Researcher: How does a small protein hold a surface where greasy and aromatic side chains lie among charged and polar ones? That is the problem at this site on a PemK-like, MazF-like toxin from a type II toxin-antitoxin system of Salimicrobium.

The target is: MQVGHLYELLFPYEEKQGGSRRPVFILAVNTEQHNALGLKITHSGPTYNHPYRYRVQDWSHANLDEGSHIQYDRYKRYDNQTLRSRGVLSERDYREIARLFTRYHLL

The starting minibinder is: MSIVRVTIVITVDDGHVTVTITVDADRPLDDRTERLVLRLVLFFYRWALEDARARLRRSGRGGSQRFKFRFEFPVA

Here is the predicted structure of the unmutated complex.
């Protein structure tokens, strides 16, 4: 898996067992421990109960639909796998999501 | 367009932690980029400590553990 790329991966549900396969954005890769940090892609924008969603600006570049959002208050560790990339974020989107992610998690 | 490449190496070894940050850039970082790099370093420092503790808990073996994270950022 490569930094900045999107993959179809299982992402856990928040309130029940299991998960769904969906686009997952890879923010960073740990090359010594062979894992990666992934953030969920969703079509739901920010709401009062779920405010931490970044609207992808260059969605067509990333092979995403308009209205795709990255949820940055949650993340999941994935074992590094040989998977086919389904897209890559633009530089401006990568930079902004990294900023929002670190701002949230380093409160 | 220039790209900043950052490598963070964290070694955790029984009460001793080493952090090495290498920044490859064509020019000095602006303040916003520097702050972003430092925030990522802090986040992955916590990640490394949590992962090292989890490994000890699972196996009963601490020993030296090494983490290497890479990031790339565009700069104007």
């Amino acid at each position: 898996m490569q930094v900045g790329h999107l993959y179809e991966l299982l992402f856990p549900y928040e309130e029940k067992q299991g998960g769904s396969r969906r686009p997952v954005f890879i923010l960073a890769v740990n090359t010594e421990q062979h894992n990666a940090l992934g953030l969920k892609i969703t079509h739901s924008g920010p709401t009062y109960n779920h405010p931490y969603r970044y609207r992808v600006q260059d969605w067509s570049h990333a092979n995403l639909d308009e209205g795709s959002h990255i949820q940055y208050d949650r993340y999941k560790r994935y074992d590094n796998q040989t998977l086919r990339s389904r897209g890559v974020l633009s530089e401006r989107d990568y930079r902004e999501i990294a900023r929002l992610f670190t701002r949230y998690h380093l409160l | 367009m220039s790209i900043v490449r950052v490598t963070i190496v964290i070694t955790v070894d029984d009460g001793h932690v080493t952090v090495t940050i290498t920044v490859d850039a064509d020019r000095p970082l602006d303040d916003r980029t520097e702050r972003l790099v430092l925030r990522l370093v802090l986040f992955f420092y916590r990640w490394a400590l949590e992962d090292a503790r989890a490994r000890l808990r699972r196996s009963g073996r601490g020993g030296s553990q090494r983490f290497k994270f890479r990031f790339e950022f565009p700069v104007a």

Modeller: The binder meets it mainly with a helix and its third strand. Every structure and effect on binding here is computed by a prediction model, and none is measured.

Researcher: The first trial is Arg46His, in the binder's helix. What happens?

Modeller: Predicted binding is unchanged. Arginine hydrogen-bonds to the backbone of target His105 and rests against Leu106, while histidine only grazes Leu106. That bond seems dispensable, and the starting design remains the incumbent.

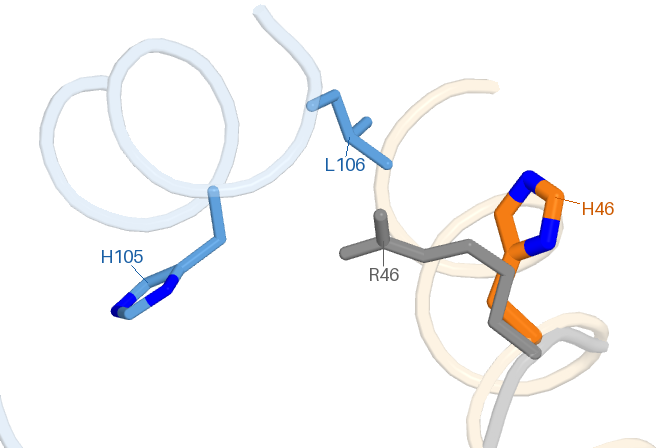
Arg46His beside target His105 and Leu106, with the old side chain gray, the new one orange and target residues blue. In every panel, a dashed line is a polar contact in that particular model; the text counts only contacts that most of the models share.

Researcher: And Leu42Ile, in the same helix?

Modeller: Predicted affinity holds level, so the change is not kept. Both hydrophobic isomers lie against target Leu106, which apparently accepts either shape.

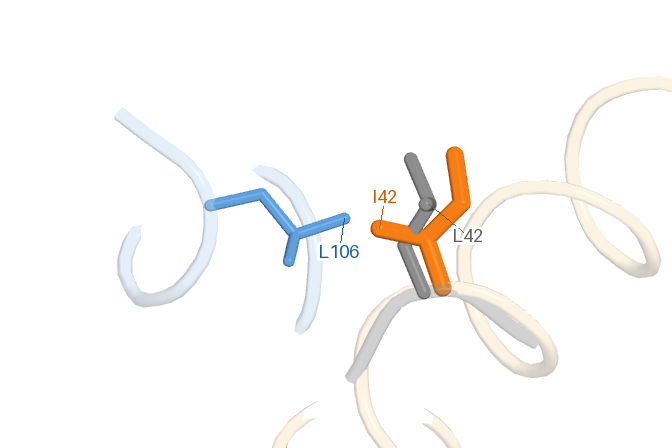
Leu42Ile with target Leu106.

Researcher: What about Pro74Leu, in the third strand?

Modeller: A predicted gain, and it becomes the incumbent. Proline touches target Glu91, with a backbone hydrogen bond to Arg95. Leucine instead meets target Val3 and Tyr94, its backbone bonding to Tyr94. Binder Met1, Lys68 and Phe71 also gain contacts. Leucine's reach toward hydrophobic neighbours may help, as may a freer backbone.

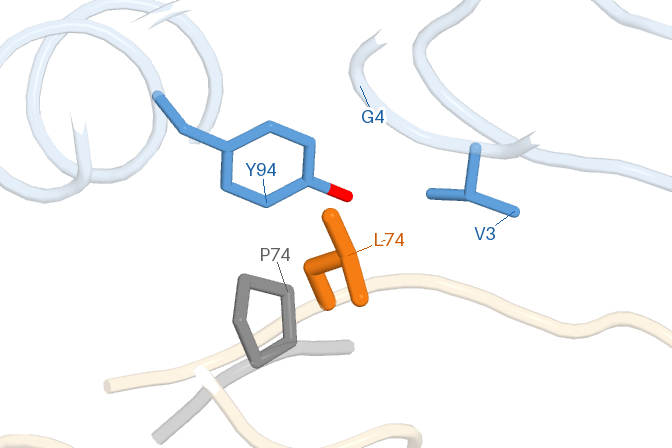
Pro74Leu with target Val3, Gly4 and Tyr94, the old binder laid onto the new pose.

Researcher: How does Trp47Glu/Leu74Tyr fare, changing helix and strand together?

Modeller: There is no predicted gain or loss, and the incumbent stays. Tryptophan's contacts with target Leu37, Tyr75 and Arg77 give way to a glutamate hydrogen bond to Tyr75. Tyrosine keeps leucine's contacts with target Val3 and Tyr94. Both changes may be tolerated, or one may offset the other.

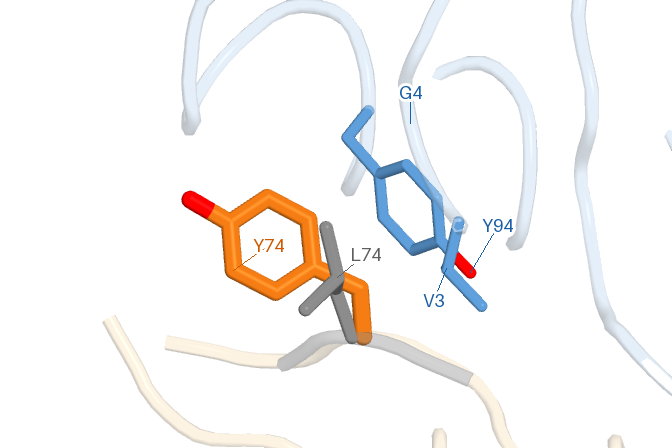
Leu74Tyr with target Val3, Gly4 and Tyr94.

Researcher: Phe71Leu, also in the third strand?

Modeller: Predicted binding is about the same, so phenylalanine stays. Leucine lies against target Asn30 too, suggesting that the contact needs no aromatic ring.

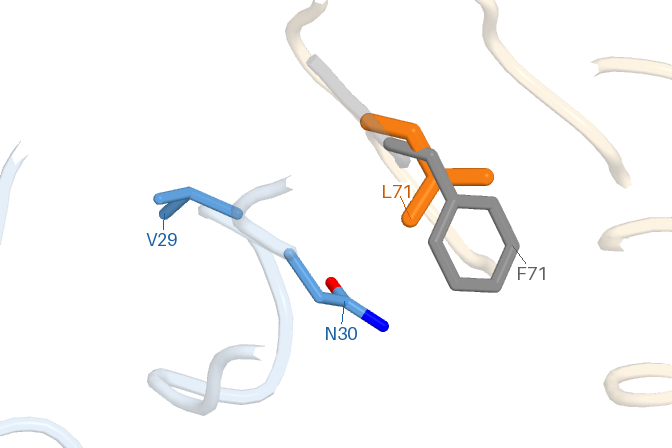
Phe71Leu with target Val29 and Asn30.

Researcher: Back in the helix, what does Arg46Glu do?

Modeller: Predicted affinity is lower, and the change is dropped. Glutamate loses the bond to target His105 and finds no lasting partner, although binder Arg39 gains a bond to the backbone of target Thr102. Histidine gave up the His105 bond without cost, so the likelier problem is negative charge near the carbonyls ending the target's helix.

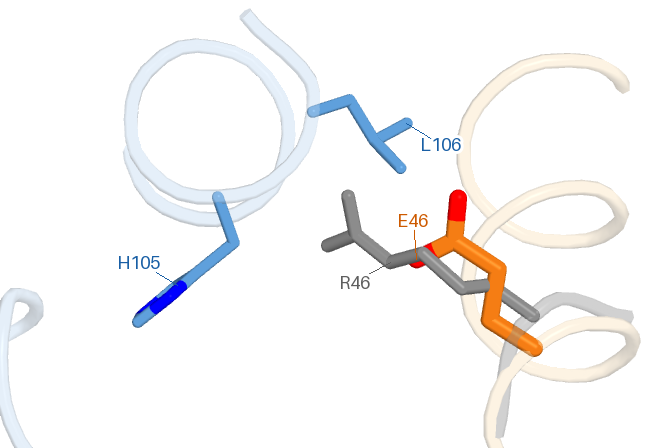
Arg46Glu with target His105 and Leu106.

Researcher: And Phe43Lys, one helical turn earlier?

Modeller: A large predicted loss, so it is discarded. Phenylalanine nestles among target Leu37, Tyr75, Phe101 and His105. With lysine, the model cannot place the binder reliably. This largely aromatic patch probably resists burying a charge.

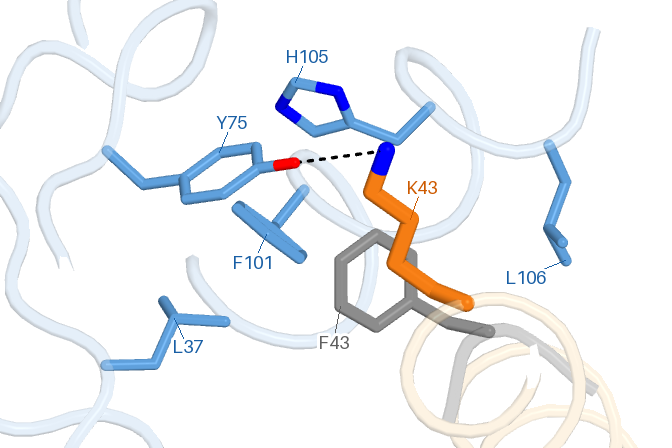
Phe43Lys with target Leu37, Tyr75, Phe101, His105 and Leu106.

Researcher: What of Leu40Ile, on that same helical face?

Modeller: Predicted binding is sharply reduced, and the incumbent stands. Both residues touch target Thr102, but binder Arg39 loses its contact with Thr102, and binder Phe44 with target Leu37. Branching close to the backbone may seat the helix poorly, though the contacts hardly explain so large a drop.

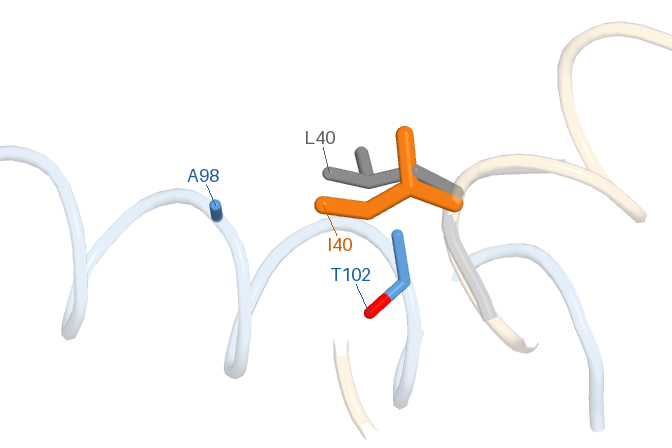
Leu40Ile with target Ala98 and Thr102.

Researcher: Phe69Asn, in the third strand?

Modeller: Predicted affinity is higher, making this the incumbent. A ring resting on target Gln33 becomes an amide that hydrogen-bonds to target Asn30. The backbone of binder Arg70 also bonds to Asn30, and binder Arg39 to the backbone of target Thr102, although binder Phe44 leaves target Leu37. A short polar side chain seems to suit this polar edge.

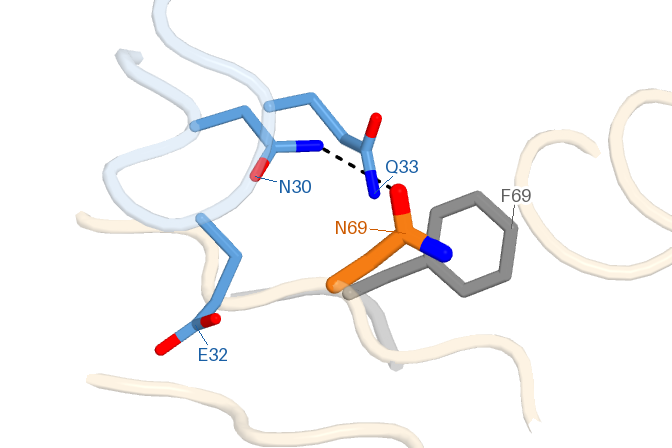
Phe69Asn with target Asn30, Glu32 and Gln33.

Researcher: What comes of Arg32Tyr/Leu42Trp, both in the helix?

Modeller: Predicted binding is unchanged, and neither is kept. Tyrosine removes a positive charge near target Arg95 but only skims Arg99, and tryptophan has less contact with target Leu106 than leucine does. Binder Glu50 gains a salt bridge to target Arg77, while binder Arg39 loses its bond to Thr102. Small effects may be cancelling.

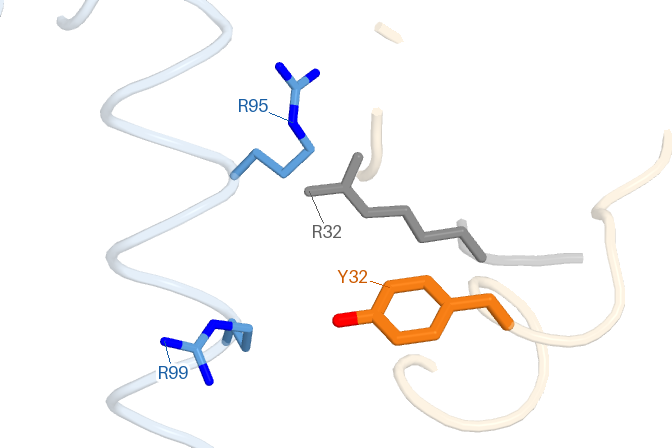
Arg32Tyr with target Arg95 and Arg99.

Researcher: And Leu40Pro/Phe73Asn, in helix and third strand?

Modeller: Predicted affinity is far lower, so the pair is dropped. Leucine touches target Thr102 and phenylalanine touches Ala28, but the variant has no dependable docking position. Proline may distort the helix, and asparagine removes a hydrophobic contact. Either or both could be responsible.

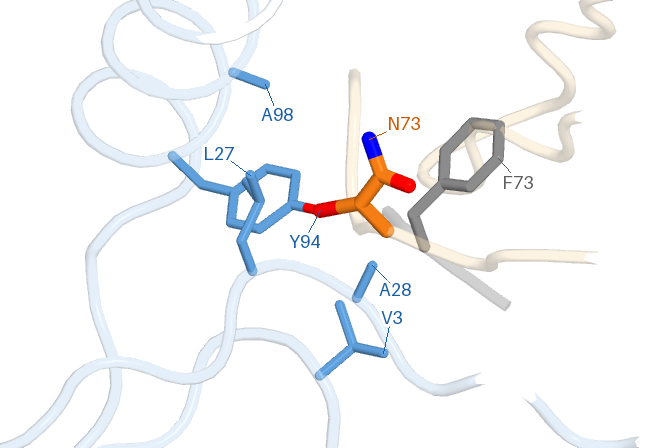
Phe73Asn with target Val3, Leu27, Ala28, Tyr94 and Ala98.

Researcher: How about Ile10Asp/Leu40Phe, in the first strand and the helix?

Modeller: Predicted binding is improved, and both enter the incumbent. Phenylalanine keeps the contact with target Thr102 and extends to Leu27 and Ala98. Binder Leu36 moves from target Ala98 and Arg99 to Thr102, and binder Arg32 no longer sits near target Arg95. Position 10 has no lasting target contact either way. Fuller hydrophobic packing by the ring is plausible, but this trial cannot divide the credit.

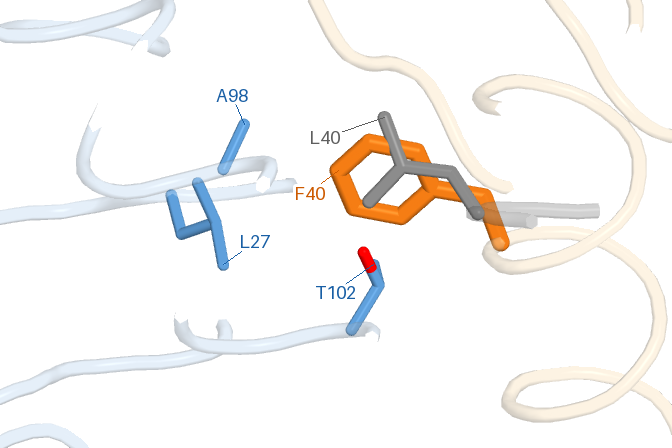
Leu40Phe with target Leu27, Ala98 and Thr102.

Researcher: Asp14Gly, in a binder loop?

Modeller: Predicted affinity stays where it is, as does the incumbent. Neither residue holds a contact with the target. A salt bridge appears between binder Glu50 and target Arg77, without evident benefit.

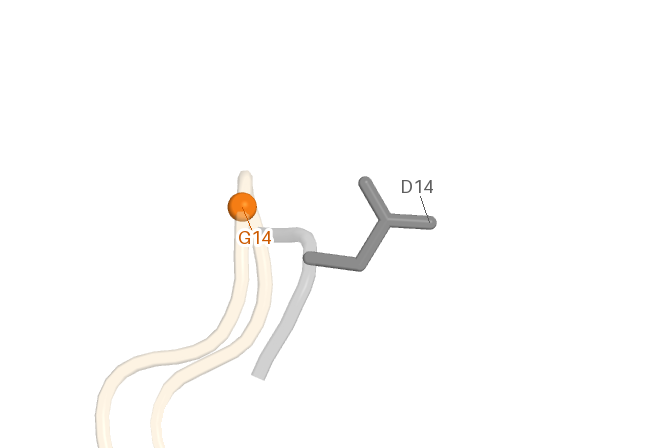
Asp14Gly, with no target residue near enough to draw.

Researcher: What does Asn69Lys do in the third strand?

Modeller: It brings a large predicted loss and is not kept. The hydrogen bond to target Asn30 goes, lysine merely brushes Gln33, and the binder shifts. Binder Met1, Leu36 and Arg55 lose contacts, despite a new salt bridge from binder Arg70 to target Glu32. A long charged chain probably cannot replace the short amide's fit.

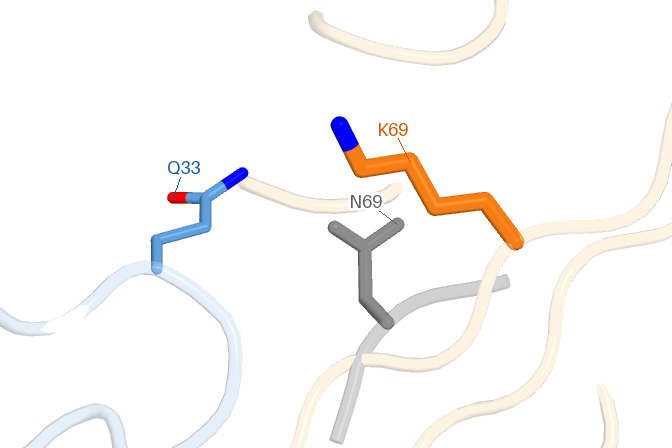
Asn69Lys with target Gln33, the old binder laid onto the new pose.

Researcher: Met1Leu, at the binder's amino terminus?

Modeller: Predicted binding is no different, so methionine stays. Both side chains lie against target Glu91 and Tyr94, and their similar nonpolar bulk appears interchangeable.

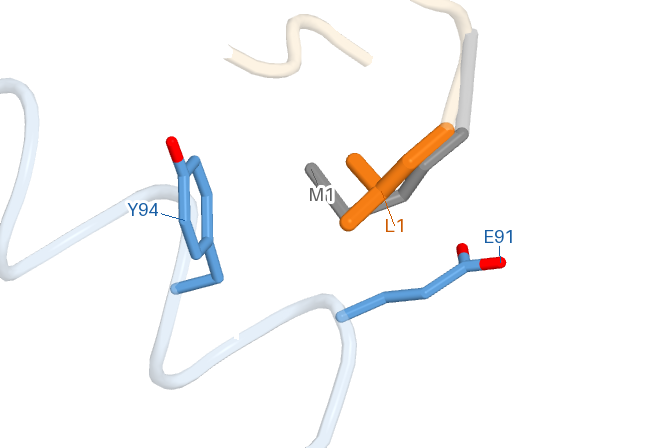
Met1Leu with target Glu91 and Tyr94.

Researcher: And Trp47Gly, in the helix?

Modeller: Predicted binding is greatly reduced, and the incumbent stays. Glycine gives up tryptophan's contacts with target Leu37 and Arg77. Binder Leu36 slips from target Thr102 to Ala98, and binder Arg55 and Glu72 lose contacts. Since glutamate was tolerated alongside Leu74Tyr, the cause may be having no side chain at all, or a loosened helix.

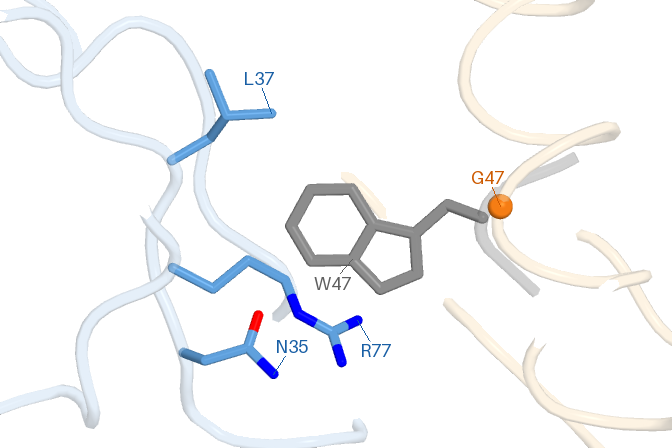
Trp47Gly with target Asn35, Leu37 and Arg77.

Researcher: Which design comes out best overall?

Modeller: The one carrying Ile10Asp/Leu40Phe/Phe69Asn/Pro74Leu. Its predicted affinity is far higher than the starting design's, and the model is confident of its interface.

Its sequence is: MSIVRVTIVDTVDDGHVTVTITVDADRPLDDRTERLVLRFVLFFYRWALEDARARLRRSGRGGSQRFKNRFEFLVA

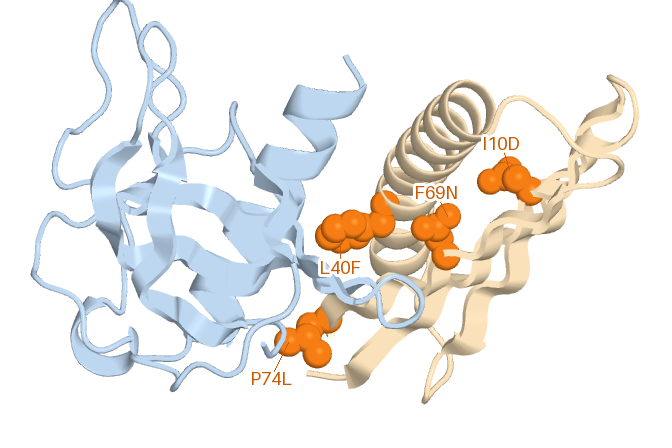
The final complex, with the target pale blue, the binder pale orange and side chains that differ from the start as orange spheres.

Researcher: So what does this target want from a binder?

Modeller: The predictions favor a helix with an aromatic face. Binder Phe43 sits among target Leu37, Tyr75, Phe101 and His105, and Trp47 covers Leu37 and Arg77. Phe40, introduced together with Asp10, reaches target Leu27, Ala98 and Thr102.

They also favor a strand whose backbone pairs with target Val29 and Thr31, with a short amide at binder position 69 for target Asn30 and a hydrophobic side chain such as leucine at 74 for target Val3 and Tyr94. Binder positions 1, 14, 42 and 71 tolerate the substitutions tried.

They disfavor lysine at binder position 43 or 69, glutamate at 46, glycine at 47, isoleucine at 40, and proline at 40 combined with asparagine at 73.